Scientist: The target is an HPr-rel-A system PqqD family peptide chaperone from an unclassified Halalkaliarchaeum.
Target sequence: MTNLTPDSLVVANDSSLATTLDDEVVVYNEEEGSYQSLTGTGPEIWESIQEPTRVREIQRSVAETYDVEPERCEEDVLQFLRELGDTGLLETVDEYSK
Starting antibody Fv, VH and VL: VH: QVQLVESGGGLIQPGGSLRLSCAVSGFDVDKYPMTWVRQAPGKGLEWVSVITTQEILSYADSVVGRFTISRDNSKNTLYLQMNSLRAEDTAVYYCASNDNSGKSYAYFAYWGQGTLVTVSS VL: DIQMTQSPSTLSASVGDRVTITCRASQSLSGRMAWYQQKPGKAPKLLIYDTTNLQSGVPSRFSGSGSGTEFTLTISSLQPDDFATYYCQQDRSSTKSTFGQGTKVDIK

Structure prediction before any mutation:
């Protein structure tokens, strides 16, 4: 998902099933037929995308929570979201509907 | 020069555990996705697991719940923890990586020599 | 899951022959196919990536083509070094790959 920008509106894919085990989120990806695990800052990002959220809002939240350099955090969050999109766990929301 | 070196294979009984290591040189282990691929004797290649640069972990259905992929950036090493081993897990285990920085993950340009795991009574 | 089926499973050929190996996917692909060569006791070696691109150091007698559900690896003039097993591989997502079952190229 290489076209994400800070203005993109993103949400977790509706066809995934997730549970929390210790400090991990374990997701079954029905489209891929695979199990994926999210660690580190991944579980917090996953929680924030259970409802449609702007990428820049996720970047801000992670930077505040973990007290990290904003520019490095922005790149890392963006890359994480791209990886989620590539696995089919993330969708972009079409803003013109309804 | 890129080099991947697997170790930790051996003979184990069903239900046992092993941890495989892949020592990485020539690039940082967290810079590209790192993959385990296995090959049973006389059989084809089977993808097993990957850890992405942002620590998304993924597993084949045949190993999920039993195998755990991980890395240690300070040792520049990839690991595969294999629990509840079965006879069908008998294979040469390769670590493999792409060298394409975010362009495509469709191919494995680098492979280790493999380490043999034999699961037998 | 995408199933990858190679044909033929085994072929016999002579030095100088044109060899074609076919890989069929159960679903249409976006053109992300790779090909590997493997000799006994050795790790696989990447030959072709992204369907048509020749990996550095691979002889130009190797070529790849295809789209949709059907992809081919071609060896224009078989050399003694080319007797090996060949695998196709697709990456439907950045985190899951599927290999074909292999094609063994033997000396006729």
């Amino acid at each position: 998902m290489t076209n994400l920008t800070p203005d993109s509106l993103v949400v977790a894919n509706d066809s995934s099933l997730a549970t929390t085990l210790d400090d991990e989120v374990v997701v079954y990806n029905e489209e891929e037929g695979s199990y994926q695990s999210l660690t580190g800052t991944g579980p917090e990002i996953w929680e924030s995308i259970q409802e449609p959220t702007r990428v820049r809002e996720i970047q801000r939240s992670v930077a505040e929570t973990y007290d990290v350099e904003p520019e490095r955090c922005e790149e890392d969050v963006l890359q994480f979201l791209r990886e989620l999109g590539d696995t089919g766990l993330l969708e972009t929301v079409d803003e013109y509907s309804k | 020069q890129v080099q991947l070196v697997e170790s930790g294979g051996g003979l184990i009984q069903p239900g046992g555990s092993l941890r495989l290591s892949c020592a990485v040189s020539g690039f940082d282990v967290d810079k590209y996705p790192m993959t385990w691929v296995r090959q049973a004797p006389g059989k084809g290649l089977e993808w097993v697991s990957v850890i992405t640069t942002q620590e998304i972990l993924s597993y084949a259905d045949s190993v999920v719940g039993r195998f755990t992929i991980s890395r240690d950036n300070s040792k520049n090493t990839l690991y595969l923890q294999m629990n509840s081993l079965r006879a069908e897990d008998t294979a040469v285990y390769y670590c493999a990586s792409n060298d394409n920085s975010g362009k495509s993950y469709a191919y494995f340009a680098y492979w280790g020599q493999g380490t043999l795991v034999t699961v037998s009574s | 899951d995408i199933q990858m089926t190679q044909s033929p499973s085994t072929l016999s050929a002579s030095v100088g022959d044109r060899v074609t190996i076919t890989c069929r996917a159960s679903q249409s692909l976006s053109g992300r196919m790779a090909w590997y060569q493997q000799k006994p006791g050795k790790a696989p070696k990447l030959l072709i990536y992204d369907t048509t691109n020749l990996q550095s150091g691979v002889p130009s007698r190797f070529s790849g083509s295809g789209s949709g559900t059907e992809f081919t690896l071609t060896i224009s003039s078989l050399q003694p070094d080319d007797f090996a097993t060949y695998y196709c591989q697709q990456d439907r997502s950045s985190t899951k790959s599927t290999f074909g079952q292999g094609t063994k190229v033997d000396i006729k």
Residues are numbered sequentially along each chain. Structures and outcomes alike are computed: each effect is an interface judgement from a structure prediction model, with no experiment behind it. The first variant carries the mutation VH S58A, in CDR-H2. How does it fare?

Colleague: It is predicted to be harmful, and the loss is large. In the current lead, the starting design, VH S58 makes only light contact with target S34, Y35 and Q36. With alanine there, the model cannot settle on a placement, so no new contacts can be read. Alanine lacks serine's hydroxyl, which may matter beside these polar neighbors, but such light contacts hardly account for so big a drop. The current lead stays as it was.

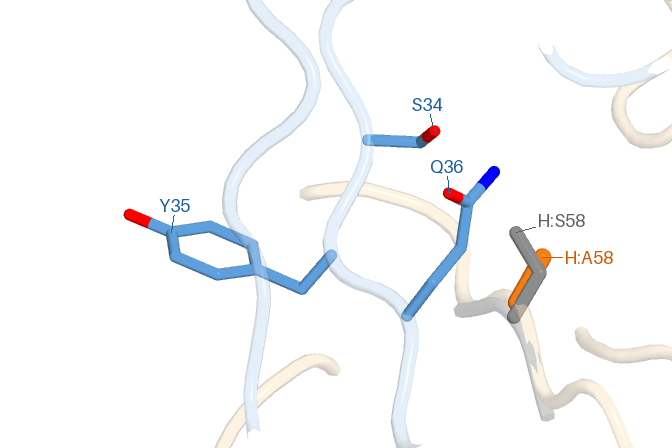
Close-up of VH S58A laid onto the earlier design's pose, with the old side chain in gray, the new one in orange and target S34, Y35 and Q36 in blue. Dashes in these pictures mark polar contacts in a single prediction; a bond that most other predictions lack is treated as absent in the text.

Scientist: Next come two mutations together, VH L57I + VL S94A. One is in CDR-H2, the other in CDR-L3. What does the pair do?

Colleague: Nothing much either way: the pair is predicted to be harmless, and the current lead is kept. VH L57 pairs backbone to backbone with target S37 and also rests its side chain there. Isoleucine keeps the pairing but loses the side-chain contact. VL S94 lies against target D86, and alanine leaves only a faint touch. Elsewhere, VL T95 picks up a hydrogen bond to target E32, while VH Y59 loses its backbone pairing with target Y35. Small gains and losses may be cancelling out, though the pair cannot show what each mutation does alone.

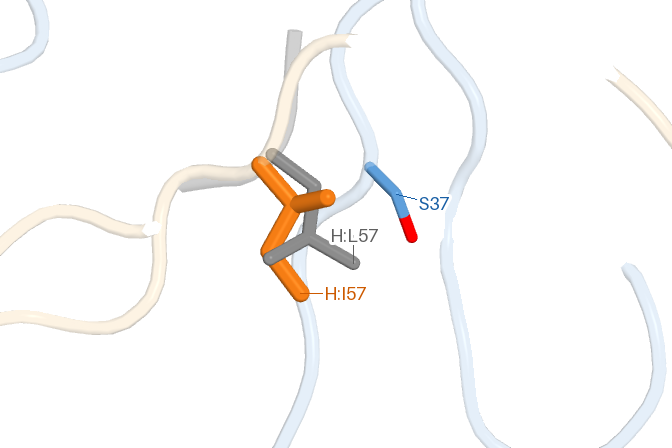
Close-up of VH L57I, with target S37.

Scientist: What about VH T52D, also in CDR-H2?

Colleague: A large predicted loss. VH T52 hydrogen-bonds to target E83 in the current lead, and with aspartate the model finds no placement it trusts. The likely reason is charge: aspartate and glutamate are both normally negative, so a neutral partner for E83 becomes one that repels it. The variant is dropped.

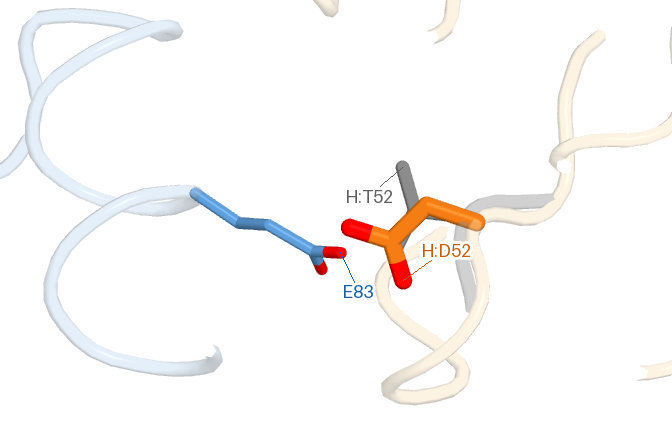
Close-up of VH T52D laid onto the earlier design's pose, with target E83.

Scientist: Moving to the light chain, VL R92Q in CDR-L3 swaps a positive side chain for a neutral one. What happens?

Colleague: It is predicted to be harmless, so the current lead does not change. VL R92 only grazes target E31 and E32, and glutamine still grazes E32. The side chain of VL K96 also loses its hydrogen bond to the backbone of E32. Arginine would seem the natural match for two glutamates, but its contact here is so slight that there may be little to lose.

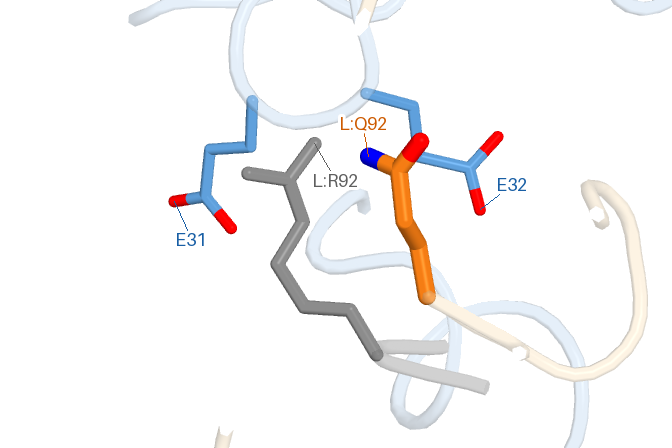
Close-up of VL R92Q, with target E31 and E32.

Scientist: Back to VH position 58, this time with S58T. Does threonine behave differently from alanine?

Colleague: Yes, this one is predicted to be neutral. Threonine hydrogen-bonds to target Q36 and rests against it, where serine made only light contact. Like serine, it has a hydroxyl, which may be why it is tolerated. The added contacts bring no predicted gain, however, so the current lead still carries serine.

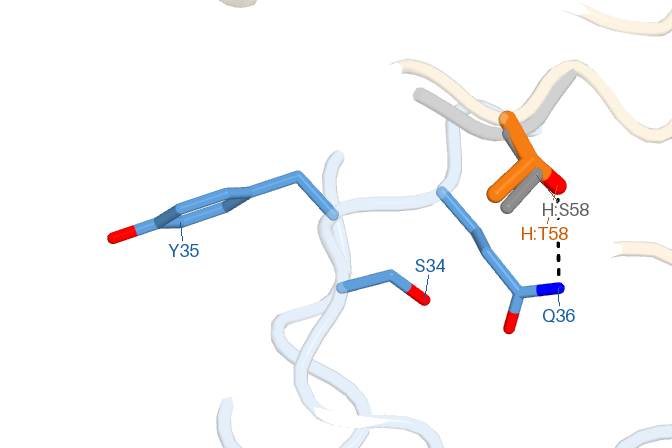
Close-up of VH S58T, with target S34, Y35 and Q36.

Scientist: And VH S58K, which puts a long, positive side chain at the same place?

Colleague: That is predicted to be harmful, by a wide margin. The model again fails to place the variant with any confidence, so there are no new contacts to compare with serine's light ones. Lysine is much larger than serine or threonine, and its size may be the problem. The current lead remains.

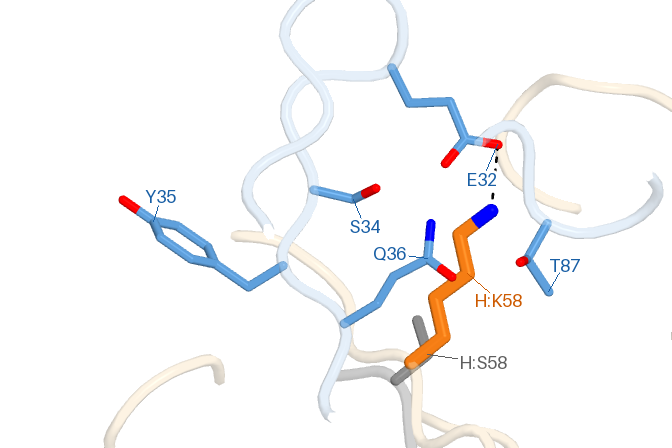
Close-up of VH S58K, with target E32, S34, Y35, Q36 and T87.

Scientist: The next variant is VH I56M, in the middle of CDR-H2. One greasy side chain replaces another. Is that enough?

Colleague: Not according to the prediction, which shows a plain loss, though a smaller one than for lysine at 58. VH I56 sits against target Q36, L38, F80, E83 and L84. Methionine keeps L38, E83 and L84 but gives up Q36 and F80. The backbone of VH E55 gains a hydrogen bond to target T39, and VH Y59 loses its backbone pairing with target Y35. That pairing also vanished in the harmless VH L57I + VL S94A variant, so it is unlikely to be the whole story. Methionine's longer, unbranched chain may simply fill this spot less well. The current lead is unchanged.

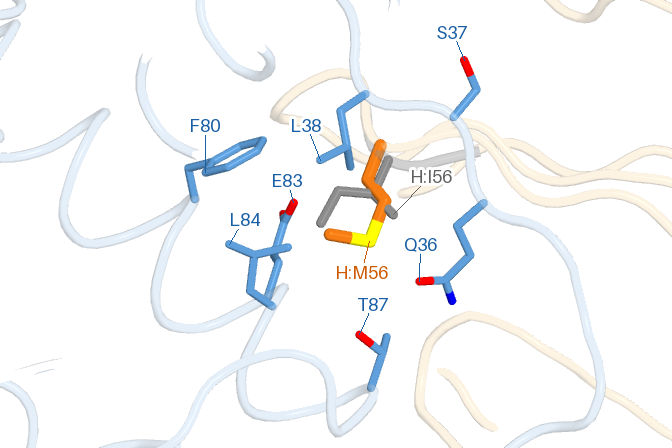
Close-up of VH I56M, with target Q36, S37, L38, F80, E83, L84 and T87.

Scientist: Then VH I56V, which keeps the branched shape and is only slightly smaller?

Colleague: Even so, a large predicted loss. Isoleucine's contacts with target Q36, L38, F80, E83 and L84 have no counterpart to compare, because the model does not arrive at a reliable placement for valine. Valine is one carbon shorter, so it may leave part of the greasy patch unfilled, though the size of the drop is surprising for so small a change. The mutation is not carried forward.

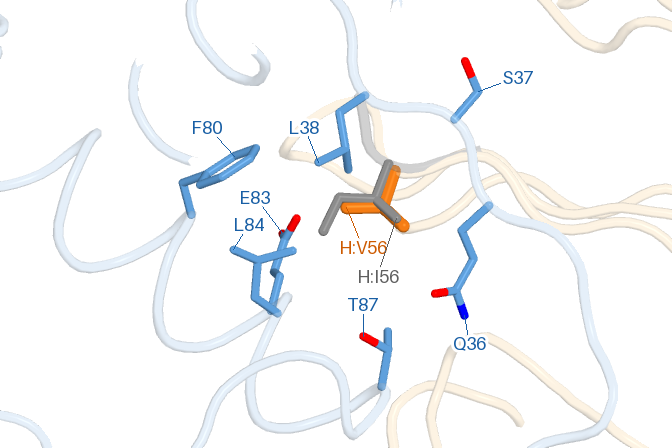
Close-up of VH I56V laid onto the earlier design's pose, with target Q36, S37, L38, F80, E83, L84 and T87.

Scientist: Suppose the neighbor changes too, as VH I56V + VH L57I. That swaps the sizes of the two side chains around. Does it help?

Colleague: The double variant is predicted to be harmful, again with a large loss. No trustworthy placement emerges, so neither the contacts of VH I56 nor the backbone pairing of VH L57 with target S37 can be followed. Since VH I56V alone fares just as badly, valine may be enough to explain the result. What isoleucine at 57 adds cannot be separated here. The current lead holds.

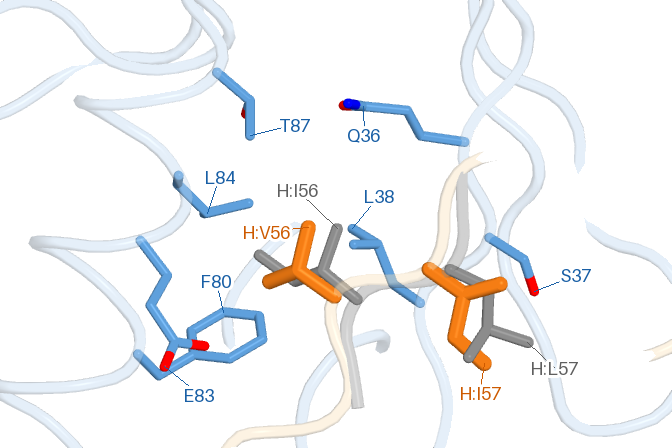
Close-up of VH I56V + VH L57I, with target Q36, S37, L38, F80, E83, L84 and T87.

Scientist: Now VL T95A, in CDR-L3. Threonine hydrogen-bonds to target Q36 and rests against target T87, so what does trimming it to alanine do?

Colleague: It brings a plain predicted gain, and VL A95 goes into the current lead. Alanine still lies against T87, but the hydrogen bond to Q36 is gone. The contacts alone therefore don't explain the improvement. One possibility is that a small, nonpolar side chain is easier to bury here than threonine.

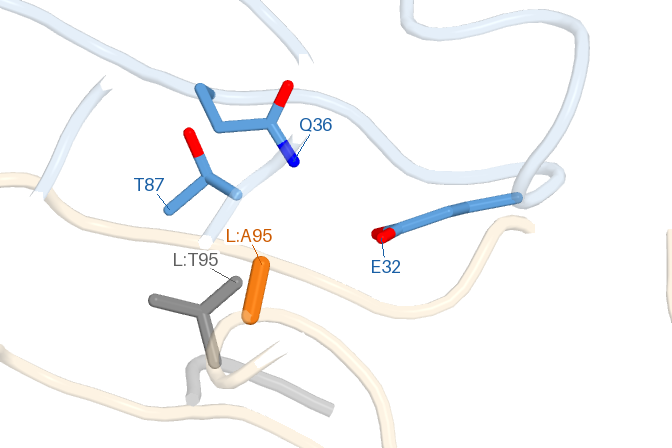
Close-up of VL T95A, with target E32, Q36 and T87.

Scientist: With that in place, the next mutation is VH P33Y in CDR-H1. Proline has no steady contact with the target. Does tyrosine find one?

Colleague: It does, and the mutation is predicted to be helpful, a plain gain. VH Y33 rests against target E83. In the same model, the side chain of VH S58 hydrogen-bonds to the backbone of target Y35, and VL R92 now lies against target E32. Tyrosine's larger, aromatic side chain probably reaches a surface that proline leaves uncovered. VH Y33 joins VL A95 in the current lead.

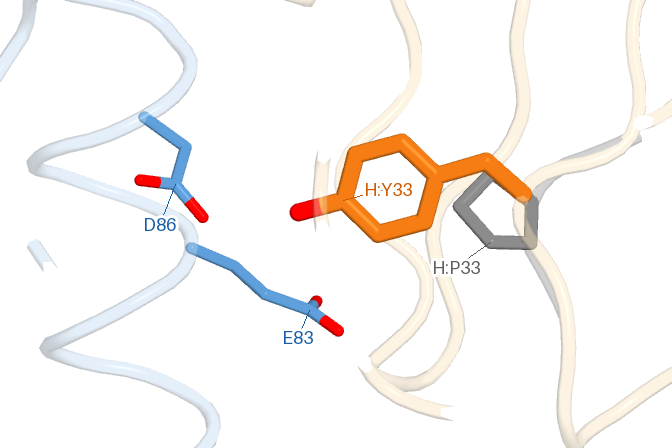
Close-up of VH P33Y, with target E83 and D86.

Scientist: CDR-H3 hasn't come up yet. What does VH G102R do there?

Colleague: It makes no real difference and is predicted to be harmless. VH G102 has no steady target contact, and arginine manages only a faint touch on target T2. A long, charged side chain with so little to hold may have little effect. The current lead keeps glycine.

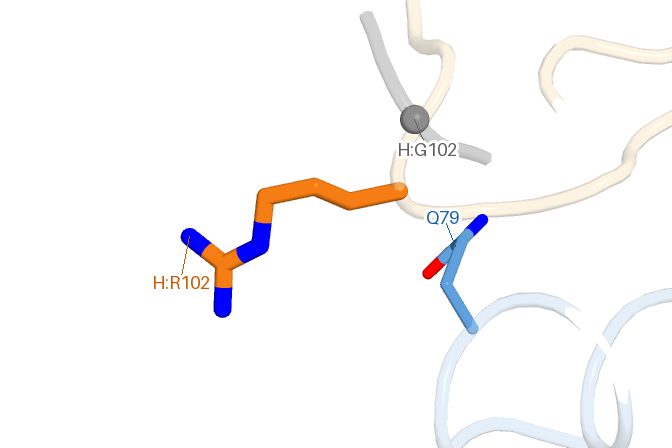
Close-up of VH G102R, with target Q79.

Scientist: Returning to VH position 56, how does I56N do, with a polar side chain in place of the greasy one?

Colleague: Badly: it is predicted to be harmful, with a large loss. VH I56 lies among target Q36, L38, F80, E83 and L84, and the asparagine variant gets no dependable placement. Polar asparagine is probably a poor match for L38, F80 and L84. Isoleucine stays in the current lead.

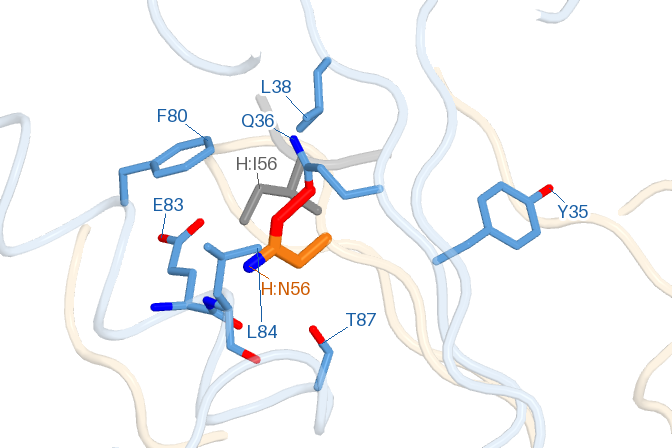
Close-up of VH I56N, with target Y35, Q36, L38, F80, E83, L84 and T87.

Scientist: The following variant changes two positions, VH Y33K + VH Q54M. Both residues lie against target E83 in the current lead. What becomes of them?

Colleague: Together they give a large predicted loss. VH K33 has no steady target contact, so tyrosine's hold on E83 is gone. VH M54 looks sound by comparison: it keeps its backbone hydrogen bond to E83 and lies against target D76, Q79, F80 and E83. Two other contacts disappear, VH S58 with the backbone of target Y35 and VL R92 with target E32. Suspicion falls on losing the aromatic ring at 33, but the two mutations were never separated. The current lead is retained.

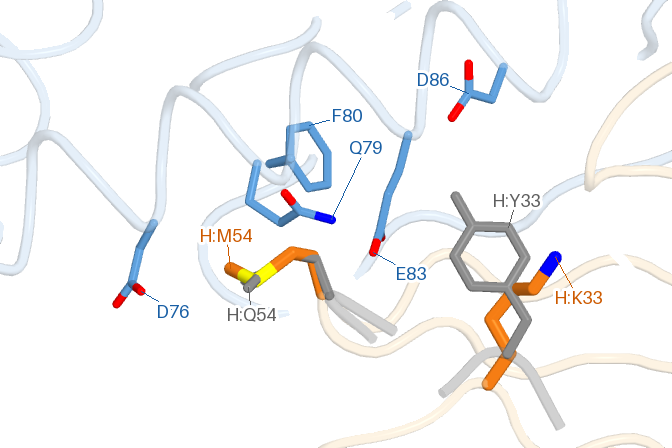
Close-up of VH Y33K + VH Q54M, with target D76, Q79, F80, E83 and D86.

Scientist: Another pair, then: VH Q54R + VH A106H, in CDR-H2 and CDR-H3. How does it compare?

Colleague: This pair is predicted to be helpful, a plain gain, and both mutations enter the current lead. VH R54 forms a salt bridge with target D76 and rests against D76, Q79, F80 and E83, while its backbone keeps the hydrogen bond to E83. VH H106, like the alanine before it, has no steady target contact. The backbone of VL S93 also gains a hydrogen bond to target E32. Positive arginine opposite negative D76 is the likelier source of the gain, but histidine's share is unknown.

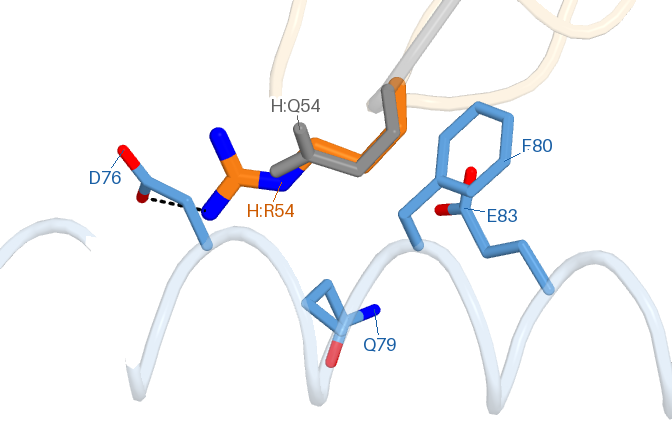
Close-up of VH Q54R, with target D76, Q79, F80 and E83.

Scientist: And VH I56Y, an aromatic side chain at the greasy position?

Colleague: A large predicted loss, so isoleucine stays. In the current lead, VH I56 sits against target L38, F80, E83 and L84. In this variant the antibody is modelled in a different place altogether, with VH Y56 against target L9, P52 and V93 and its side chain hydrogen-bonded to the backbone of target D94. Tyrosine may be too bulky for the original spot.

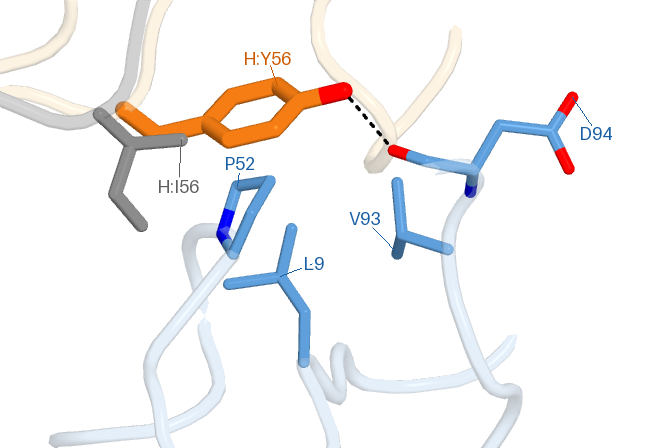
Close-up of VH I56Y with the old binder laid onto the new pose, with target L9, P52, V93 and D94.

Scientist: Which design comes out best overall, and how far has it moved from the start?

Colleague: The best is the current lead with VH P33Y, VH Q54R, VH A106H and VL T95A. It shows a large predicted gain over the starting design, and its modelled interface is confident.
Final antibody Fv, VH and VL: VH: QVQLVESGGGLIQPGGSLRLSCAVSGFDVDKYYMTWVRQAPGKGLEWVSVITTREILSYADSVVGRFTISRDNSKNTLYLQMNSLRAEDTAVYYCASNDNSGKSYHYFAYWGQGTLVTVSS VL: DIQMTQSPSTLSASVGDRVTITCRASQSLSGRMAWYQQKPGKAPKLLIYDTTNLQSGVPSRFSGSGSGTEFTLTISSLQPDDFATYYCQQDRSSAKSTFGQGTKVDIK

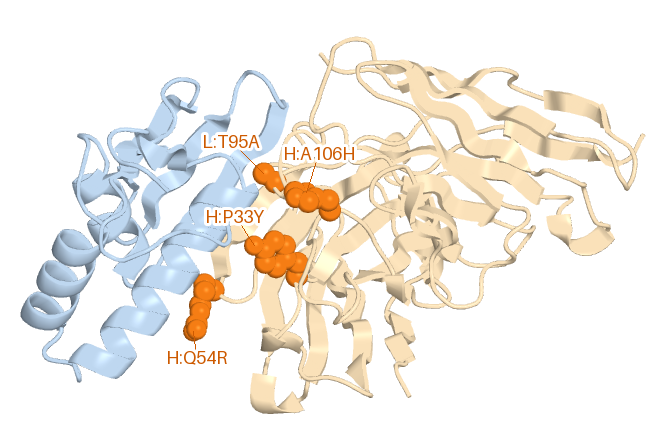
The whole final complex, with the target in pale blue, the binder in pale orange and the side chains that differ from the start as orange spheres.

Scientist: What, then, does this target want from a binder?

Colleague: The predictions favor a CDR-H2 that does most of the work. At its center, VH 56 wants isoleucine against target L38, F80 and L84. Methionine, valine, asparagine and tyrosine all lose there, so even a greasy replacement is risky. Beside it, the backbones of VH L57 and Y59 pair with target S37 and Y35. Isoleucine at 57 looks tolerable, but it was only tried alongside other mutations.

VH 58 favors a small side chain with a hydroxyl: serine and threonine do equally well, while alanine and lysine fail. Around target E83, neutral hydrogen-bonding residues such as VH T52 and T53 suit the site, and aspartate at 52 is one to avoid. VH 54 appears to favor arginine, which can reach target D76, though its gain came together with VH A106H. VH 33 favors tyrosine over proline, and lysine there looks unpromising, with the doubt that it was tried only with VH Q54M.

On the light chain, VL 95 favors small alanine against target T87, while VL 92 accepts arginine or glutamine near target E32. VL S93 and K96 add hydrogen bonds around E32. As for CDR-H3, arginine at VH 102 changes little, so the predictions give more reason to protect CDR-H2 than to add charge there.